Interviewer: The target is the DUF7344 domain-containing protein from Natronolimnobius.

Target sequence: MNNQYGSIEDLEQATLDESIDDVLRLLAQPYVRTTIRTLYSRPDTTVEQIAVVTAGSVAVTDDHITTKEEFDEIQLHLYHATLPRLERYGWIDFDYEADTVTETGIPDPIYAFLGVDMDE

Starting minibinder: QPPEDIEERFDEMQKAFAAAAQTAPEEDDEKEEQFFELKEQLEDLIEELEEFEEEEEEEREEEREELRFMKRLAKAMIRFLARAGRRRR

Co-folded model of the target and the binder:
Amino acid sequence: MNNQYGSIEDLEQATLDESIDDVLRLLAQPYVRTTIRTLYSRPDTTVEQIAVVTAGSVAVTDDHITTKEEFDEIQLHLYHATLPRLERYGWIDFDYEADTVTETGIPDPIYAFLGVDMDE
Amino acid sequence: QPPEDIEERFDEMQKAFAAAAQTAPEEDDEKEEQFFELKEQLEDLIEELEEFEEEEEEEREEEREELRFMKRLAKAMIRFLARAGRRRR
């Protein structure tokens, strides 16, 4: 498969305040990728909506039917790990009382690297 | 345990949702038709789940809980598809 949607050099220019190694380590996490993809489509969304997208991606990757326990685990991981980490980067605003997530500063090269603007 | 054809139908719908969710939101008429068709298929699946839930008379509370979860997730997918996205940057 050929992935030509973005480059590491574009990421380095867009994330000058962050180590590129840290950014790549972040993007290697599947839940981070599905969260960012969801926010591109729905810049104002909820933890449940992100979890729905994440569960679908996992179901495809692992070729299995999502169980309630898996969905609950996804939501907990988003709530306690993924979303707080993205908020620390200044990329989202996570209101844990309302369970809402708003995109506030994800650089365009991050989206391009993940291929969200591509027809696949 | 839900019937295998319902489980296969749910698996198909979730995979179709995952594929649709990977693309950027657009004002493309063809994409909107695809979202609408998927939403209608999910609504049909929900009706089938409700019928099966009614036919599972008393036997298994756990089975009914599983069907309710499938309906919850299907409804959440419908909500995602109904908010045909606008990307603001």

Designer: All the structures and outcomes here are computed, not measured.

Interviewer: What does D11H do, in the binder's first helix?

Designer: It brings a predicted gain and becomes the template, the design to beat. With aspartate, no reliable bound arrangement emerges. Histidine rests against the target's D63, H64 and I65 and hydrogen-bonds to the H64 backbone. It probably suits this loop by offering a ring and a donor while removing a negative charge near D63.

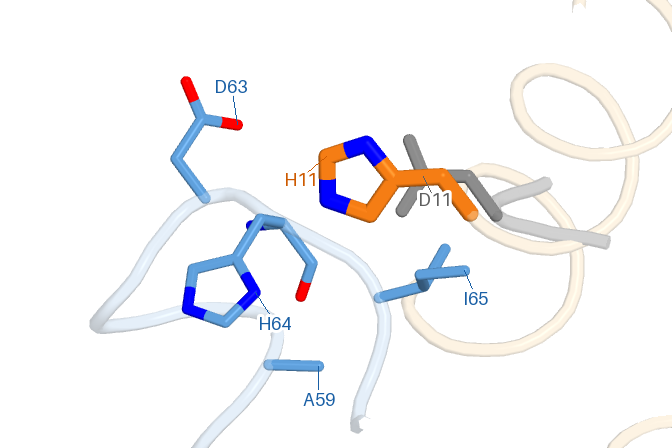
D11H beside target A59, D63, H64 and I65, with the old side chain gray, the new one orange and target residues blue. The close-ups each come from a single predicted structure, whose polar contacts are dashed; some don't hold up in repeat predictions, and the text doesn't count them.

Interviewer: What about Q14T+R89N, in helix 1 and the tail?

Designer: The predicted loss is large, with no dependable docking. The binder's Q14 touches target G56 and A59 and hydrogen-bonds to the side chain and backbone of T66, whereas its R89 has no regular partner. Shorter threonine may miss those bonds, but the substitutions aren't separated.

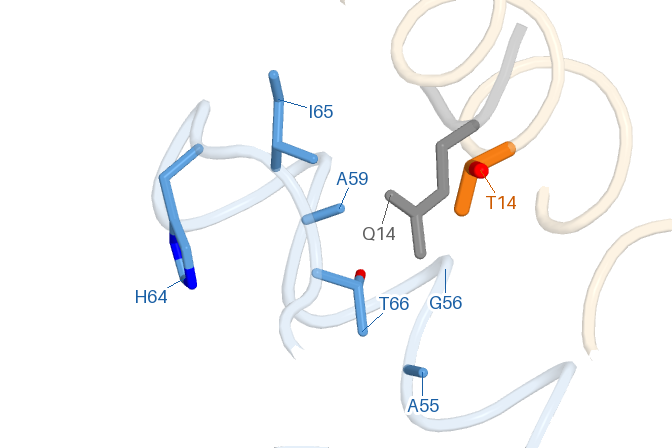
Q14T near target A55, G56, A59 and H64 to T66.

Interviewer: And E7R, early in helix 1?

Designer: Predicted binding is essentially unchanged, so the template stays. Glutamate lies against the target's I65, and arginine only grazes it. Charge seems to matter little beside this hydrophobic residue.

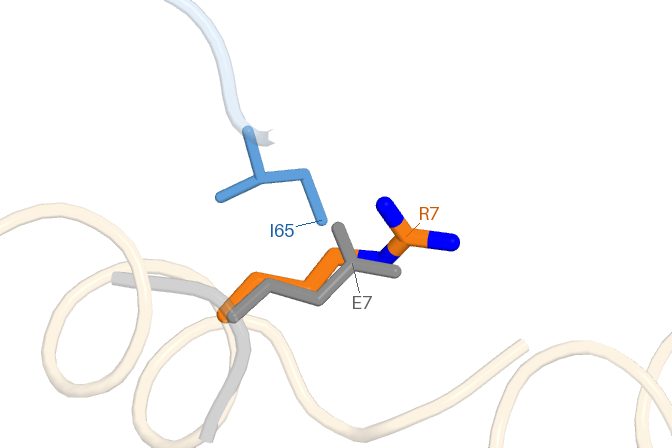
E7R beside target I65.

Interviewer: What comes of A18G+P25L+E26N+A76K?

Designer: Predicted binding is stronger, and all four enter the template. In helix 3, position 76 keeps its contact with target V52 and its backbone bond to Q49, while lysine adds contact with F71 and a salt bridge to E48. Glycine 18 in helix 1 only brushes target G56 and S57. In the binder's loop, position 25 loses a faint touch on target S41, and 26 stays unengaged.

The binder also shifts, bringing its K15 onto target A59 and its Q22 to R37 and S57. The salt bridge is a plausible contributor, though nothing isolates it.

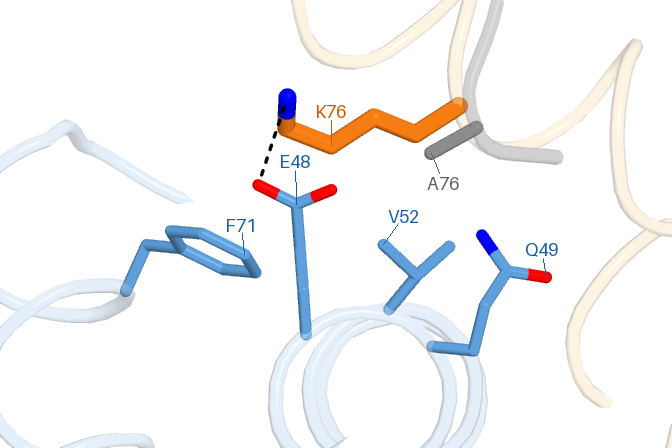
A76K with target E48, Q49, V52 and F71.

Interviewer: How does M77Q fare, in helix 3?

Designer: It causes a large predicted loss. Methionine sits against the target's V52, and with glutamine the binder has no convincing placement. A polar amide probably fits poorly on this hydrophobic patch.

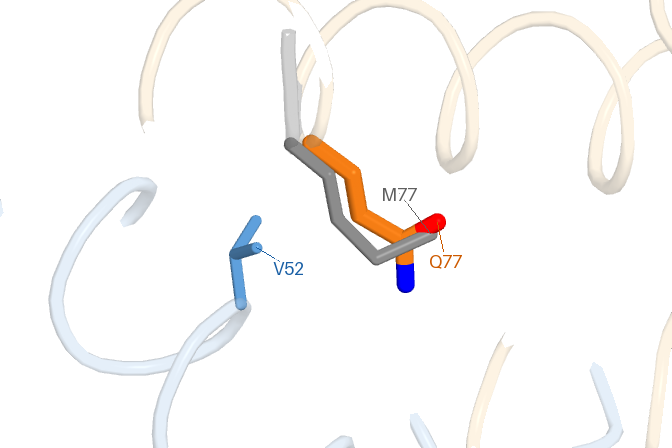
M77Q next to target V52.

Interviewer: What happens with E7I+F17L, both in helix 1?

Designer: The prediction hardly moves, and neither is kept. Isoleucine makes fuller contact with target I65 than glutamate does, and leucine covers V52 and V53 as phenylalanine does. Position 17 apparently can manage without a ring, at least in this pairing.

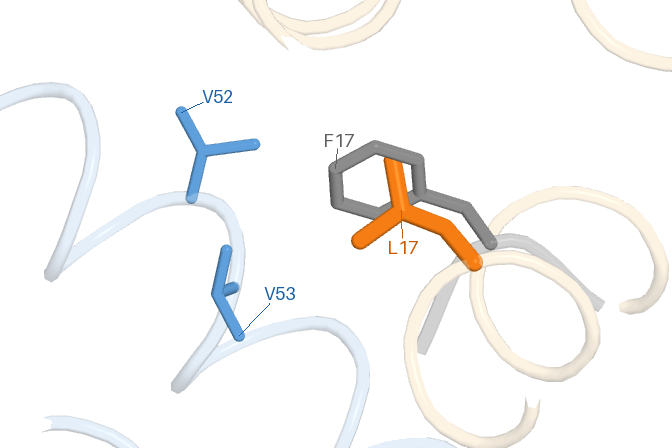
F17L against target V52 and V53.

Interviewer: And N26L+F69V+M77E?

Designer: Predicted binding is much weaker, with no trustworthy complex. The binder's loop residue N26 has no lasting contact, but in helix 3, F69 lies on target T67, K68 and F71, and M77 on V52. Shrinking the ring and putting a charge against valine could each be costly.

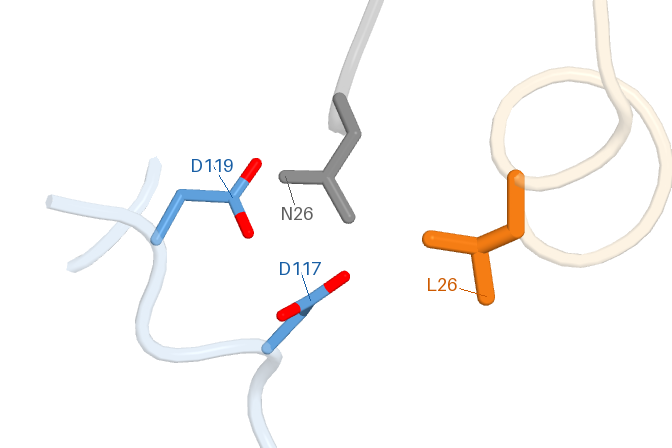
N26L, with the variant overlaid on the earlier design's pose, near target D117 and D119.

Interviewer: What does F10I do in helix 1?

Designer: The result is a predicted loss. Both side chains touch target I65, but their neighbors rearrange. The binder's H11 trades a hydrogen bond to the target's A59 backbone for one to D63. Its Q14 moves from A59 toward I65 and T66, losing a hydrogen bond to T66. The flat ring may seat this helix better than branched isoleucine.

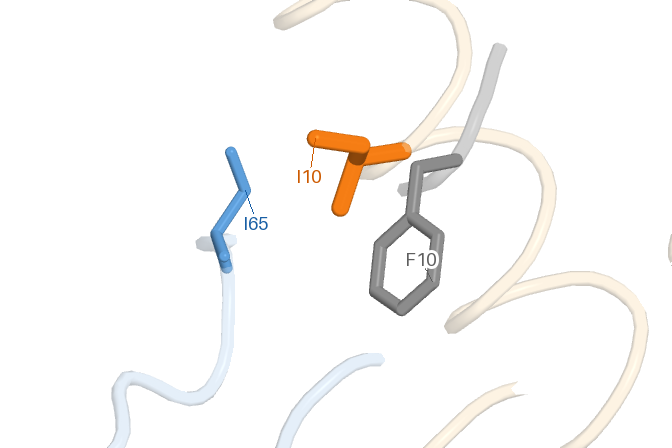
F10I beside target I65.

Interviewer: What about F69R, in helix 3?

Designer: This weakens predicted binding sharply, leaving no reliable docking. Arginine replaces the ring lying on target T67, K68 and F71 with a flexible, charged chain. I suspect it packs less well and is unwelcome near the positive K68.

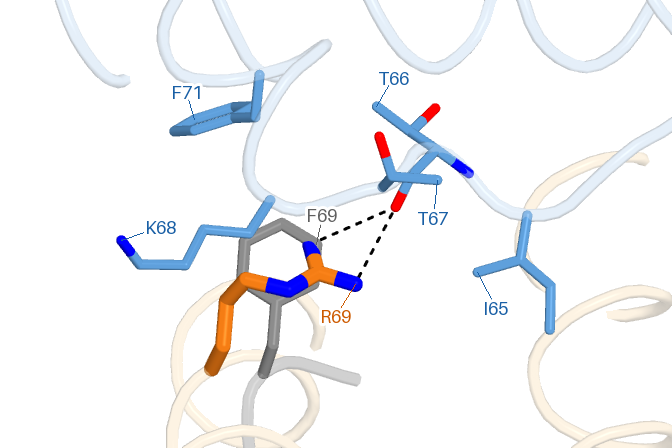
F69R with target I65 to K68 and F71.

Interviewer: How does K15V+F17M+N26K compare?

Designer: Predicted binding is weaker. In helix 1, valine 15 retains lysine's contacts with target A59 and V60, but methionine 17 keeps only V52 and lets go of V53. Loop position 26 remains unengaged. The binder's Q22 also loses its bond to target S57 and picks up T34. Thinner coverage of the valines is one possible cause.

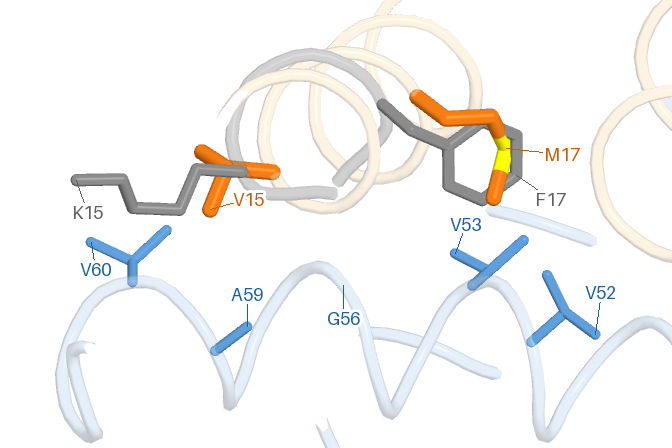
K15V+F17M with target V52, V53, G56, A59 and V60.

Interviewer: And A21H, late in helix 1?

Designer: That gives a predicted loss. Histidine touches target V53 as alanine does, but its bulk may displace the helix. The binder's H11 loses its bond to the target's A59 backbone, and its Q22 leaves R37. New contacts, from binder K15, L25 and F80 to target D63, R37 and T38 respectively, apparently don't compensate.

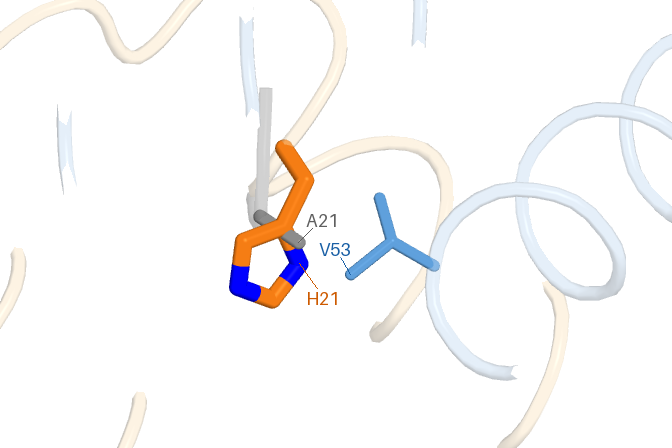
A21H next to target V53.

Interviewer: What is the outcome for E7R+Q14T+R72H?

Designer: A predicted gain, making this the template. Arginine 7 now rests on target I65, and threonine 14 keeps A59 while giving up glutamine's bonds to T66. In helix 3, position 72 goes from skimming target K68 to hydrogen-bonding with E48. The binder's H11 switches from the target's A59 backbone to D63, its K15 forms a salt bridge with D63, its F69 gains T66, and its Q22 leaves R37.

So the bonds from Q14 are dispensable here, despite the earlier loss with Q14T+R89N. Both the template and the accompanying substitutions differ, and no single change can take the credit.

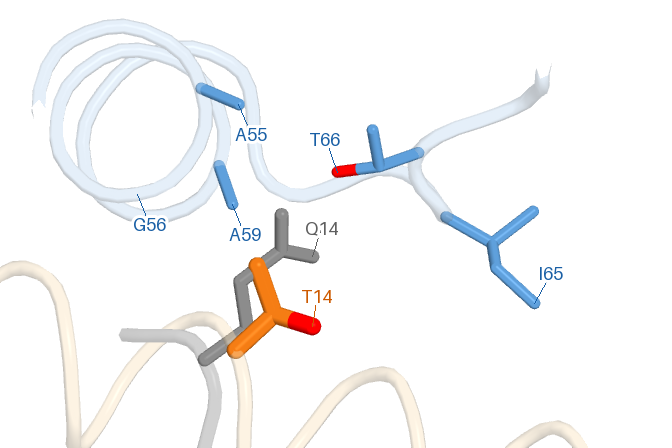
Q14T with target A55, G56, A59, I65 and T66.

Interviewer: What about M13Y+F80I, in helices 1 and 3?

Designer: Predicted binding strengthens, and both are carried forward. Neither residue at 13 holds on to the target. Position 80 keeps its backbone bond to target R42, but its packing moves from R42 and V53 to Q49 and V52, while the binder's K76 loses its backbone bond to Q49. Isoleucine may fit this surface better, though tyrosine could help indirectly.

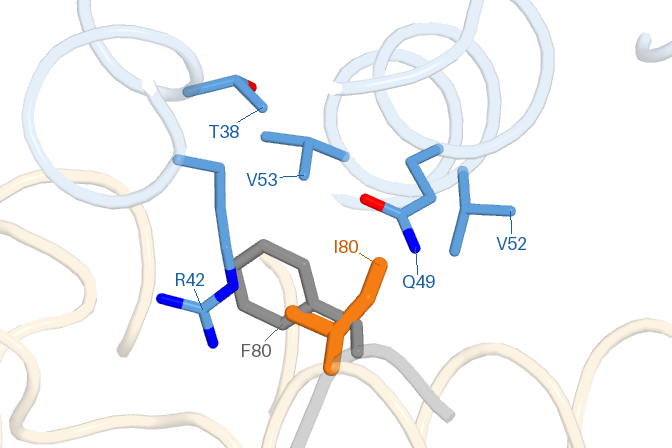
F80I among target T38, R42, Q49, V52 and V53.

Interviewer: And F17A+A19L, in helix 1?

Designer: There is a large predicted loss, and the docking becomes uncertain. Alanine removes the ring covering target V52 and V53, while leucine adds bulk where alanine just reaches V60. Uncovering the valines seems the likelier cause, but crowding could contribute.

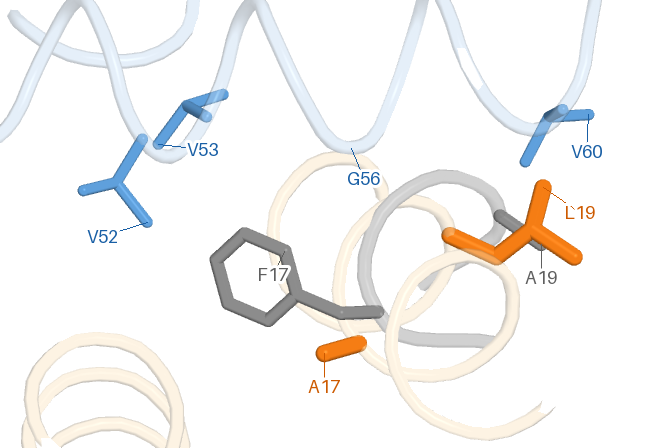
F17A+A19L with target V52, V53, G56 and V60.

Interviewer: How does H11N+T14V+F17Y+A24T turn out?

Designer: Predicted binding falls steeply, with no credible bound arrangement. Four contacts change together: binder H11 on the target's D63 to I65 loop, T14 on A59, F17 on V52 and V53, and loop residue A24 on V116. Losing the histidine ring or placing a hydroxyl near the valines might hurt, but the effects can't be disentangled.

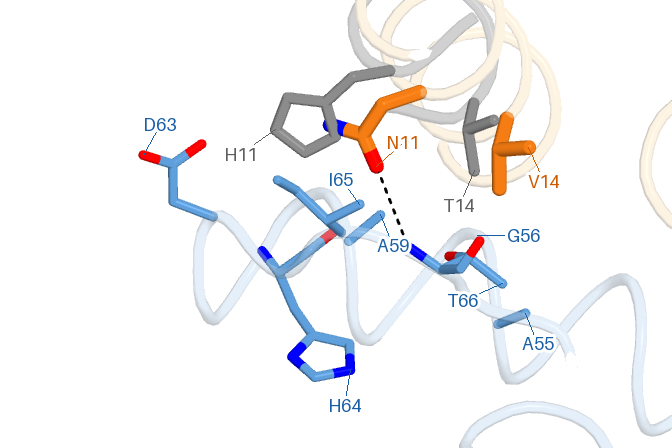
H11N+T14V with target A55, G56, A59 and D63 to T66.

Interviewer: What does I80V+R83Q do, in helix 3?

Designer: It weakens predicted binding. Valine only grazes target V52 and V53, losing isoleucine's packing and backbone bond to R42. Glutamine 83 removes a positive charge near target R42 and hydrogen-bonds to R42 and Q49. That looks helpful, but it may not offset the looser fit at 80.

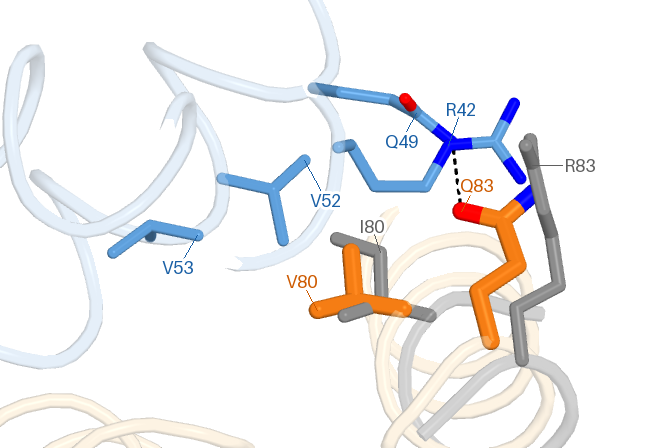
I80V+R83Q with target R42, Q49, V52 and V53.

Interviewer: And R83L alone?

Designer: A predicted loss follows. Arginine lies along target R42 and bonds to it through the binder's backbone, whereas leucine hardly reaches R42 or Q49. Keeping that contact seems to matter more than relieving the like charges.

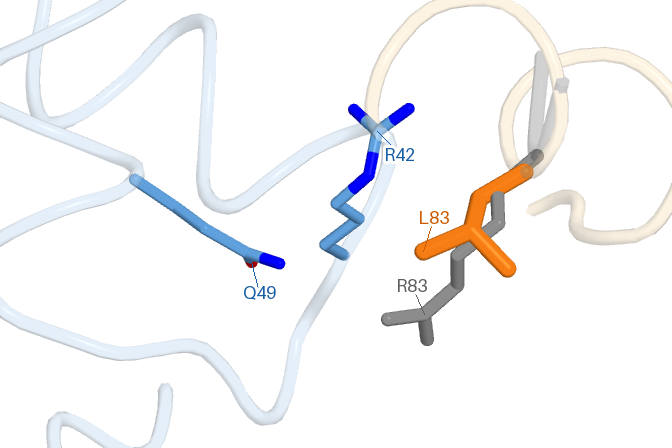
R83L near target R42 and Q49.

Interviewer: What about R60T, in a binder loop?

Designer: Predicted binding is stronger, and it joins the template. Neither side chain touches the target consistently, so the contacts offer no explanation.

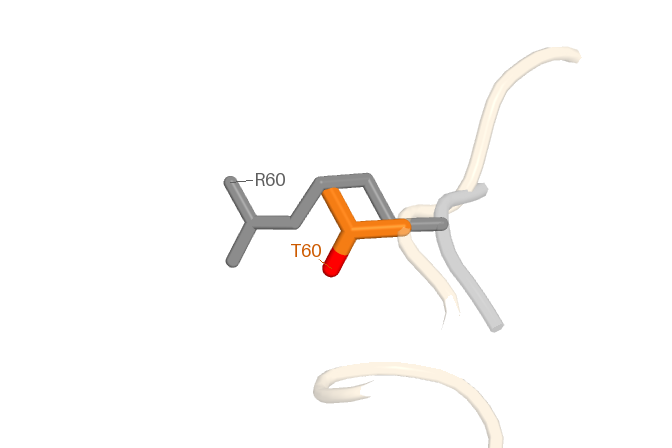
R60T, with no target residue close enough to be drawn.

Interviewer: And F69Y+A84L?

Designer: The predicted loss is large, with no dependable placement. Tyrosine adds a hydroxyl to the ring lying on target T66, T67, K68 and F71. Leucine enlarges a residue just past helix 3 that only brushes target R42. Either might disturb the fit.

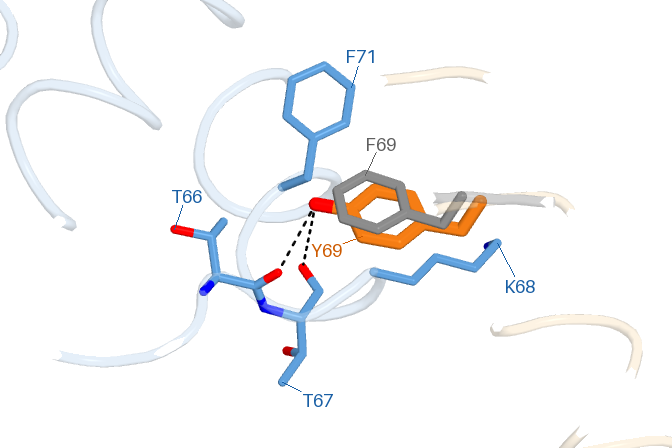
F69Y with target T66, T67, K68 and F71.

Interviewer: Which design comes out best overall?

Designer: The template completed by R60T, with a confidently modelled interface and far stronger predicted binding than the start. It carries E7R+D11H+M13Y+Q14T+A18G+P25L+E26N+R60T+R72H+A76K+F80I.

Final sequence: QPPEDIRERFHEYTKAFGAAAQTALNEDDEKEEQFFELKEQLEDLIEELEEFEEEEEEETEEEREELRFMKHLAKKMIRILARAGRRRR

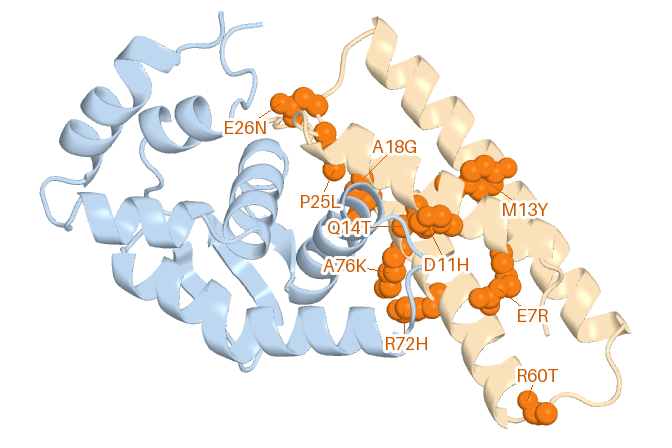
The whole final complex, with the target pale blue, the binder pale orange and side chains that differ from the start as orange spheres.

Interviewer: What does this target want from a binder?

Designer: The predictions favor hydrophobic cover over the target's V52, V53 and F71, with polar partners around it. The binder supplies that cover through a large nonpolar residue at 17, phenylalanine at 69, leucine at 73 and isoleucine at 80, with methionine preferred at 77.

Along helix 1, they favor phenylalanine at 10 against target I65, histidine at 11 on the D63 to I65 loop, and lysine at 15 reaching D63. Threonine at 14 can serve against target A59, and position 7 is tolerant. On helix 3, histidine at 72 and lysine at 76 pair with target E48, and arginine at 83 holds contact with R42.

They disfavor aspartate at binder position 11, isoleucine at 10, a bulky histidine at 21, polar residues at 77 and leucine at 83. Every variant replacing F69 does far worse, although only arginine is tried alone. Combinations that shrink position 17 to alanine or 80 to valine also show predicted losses, so those hydrophobic contacts are best kept well filled.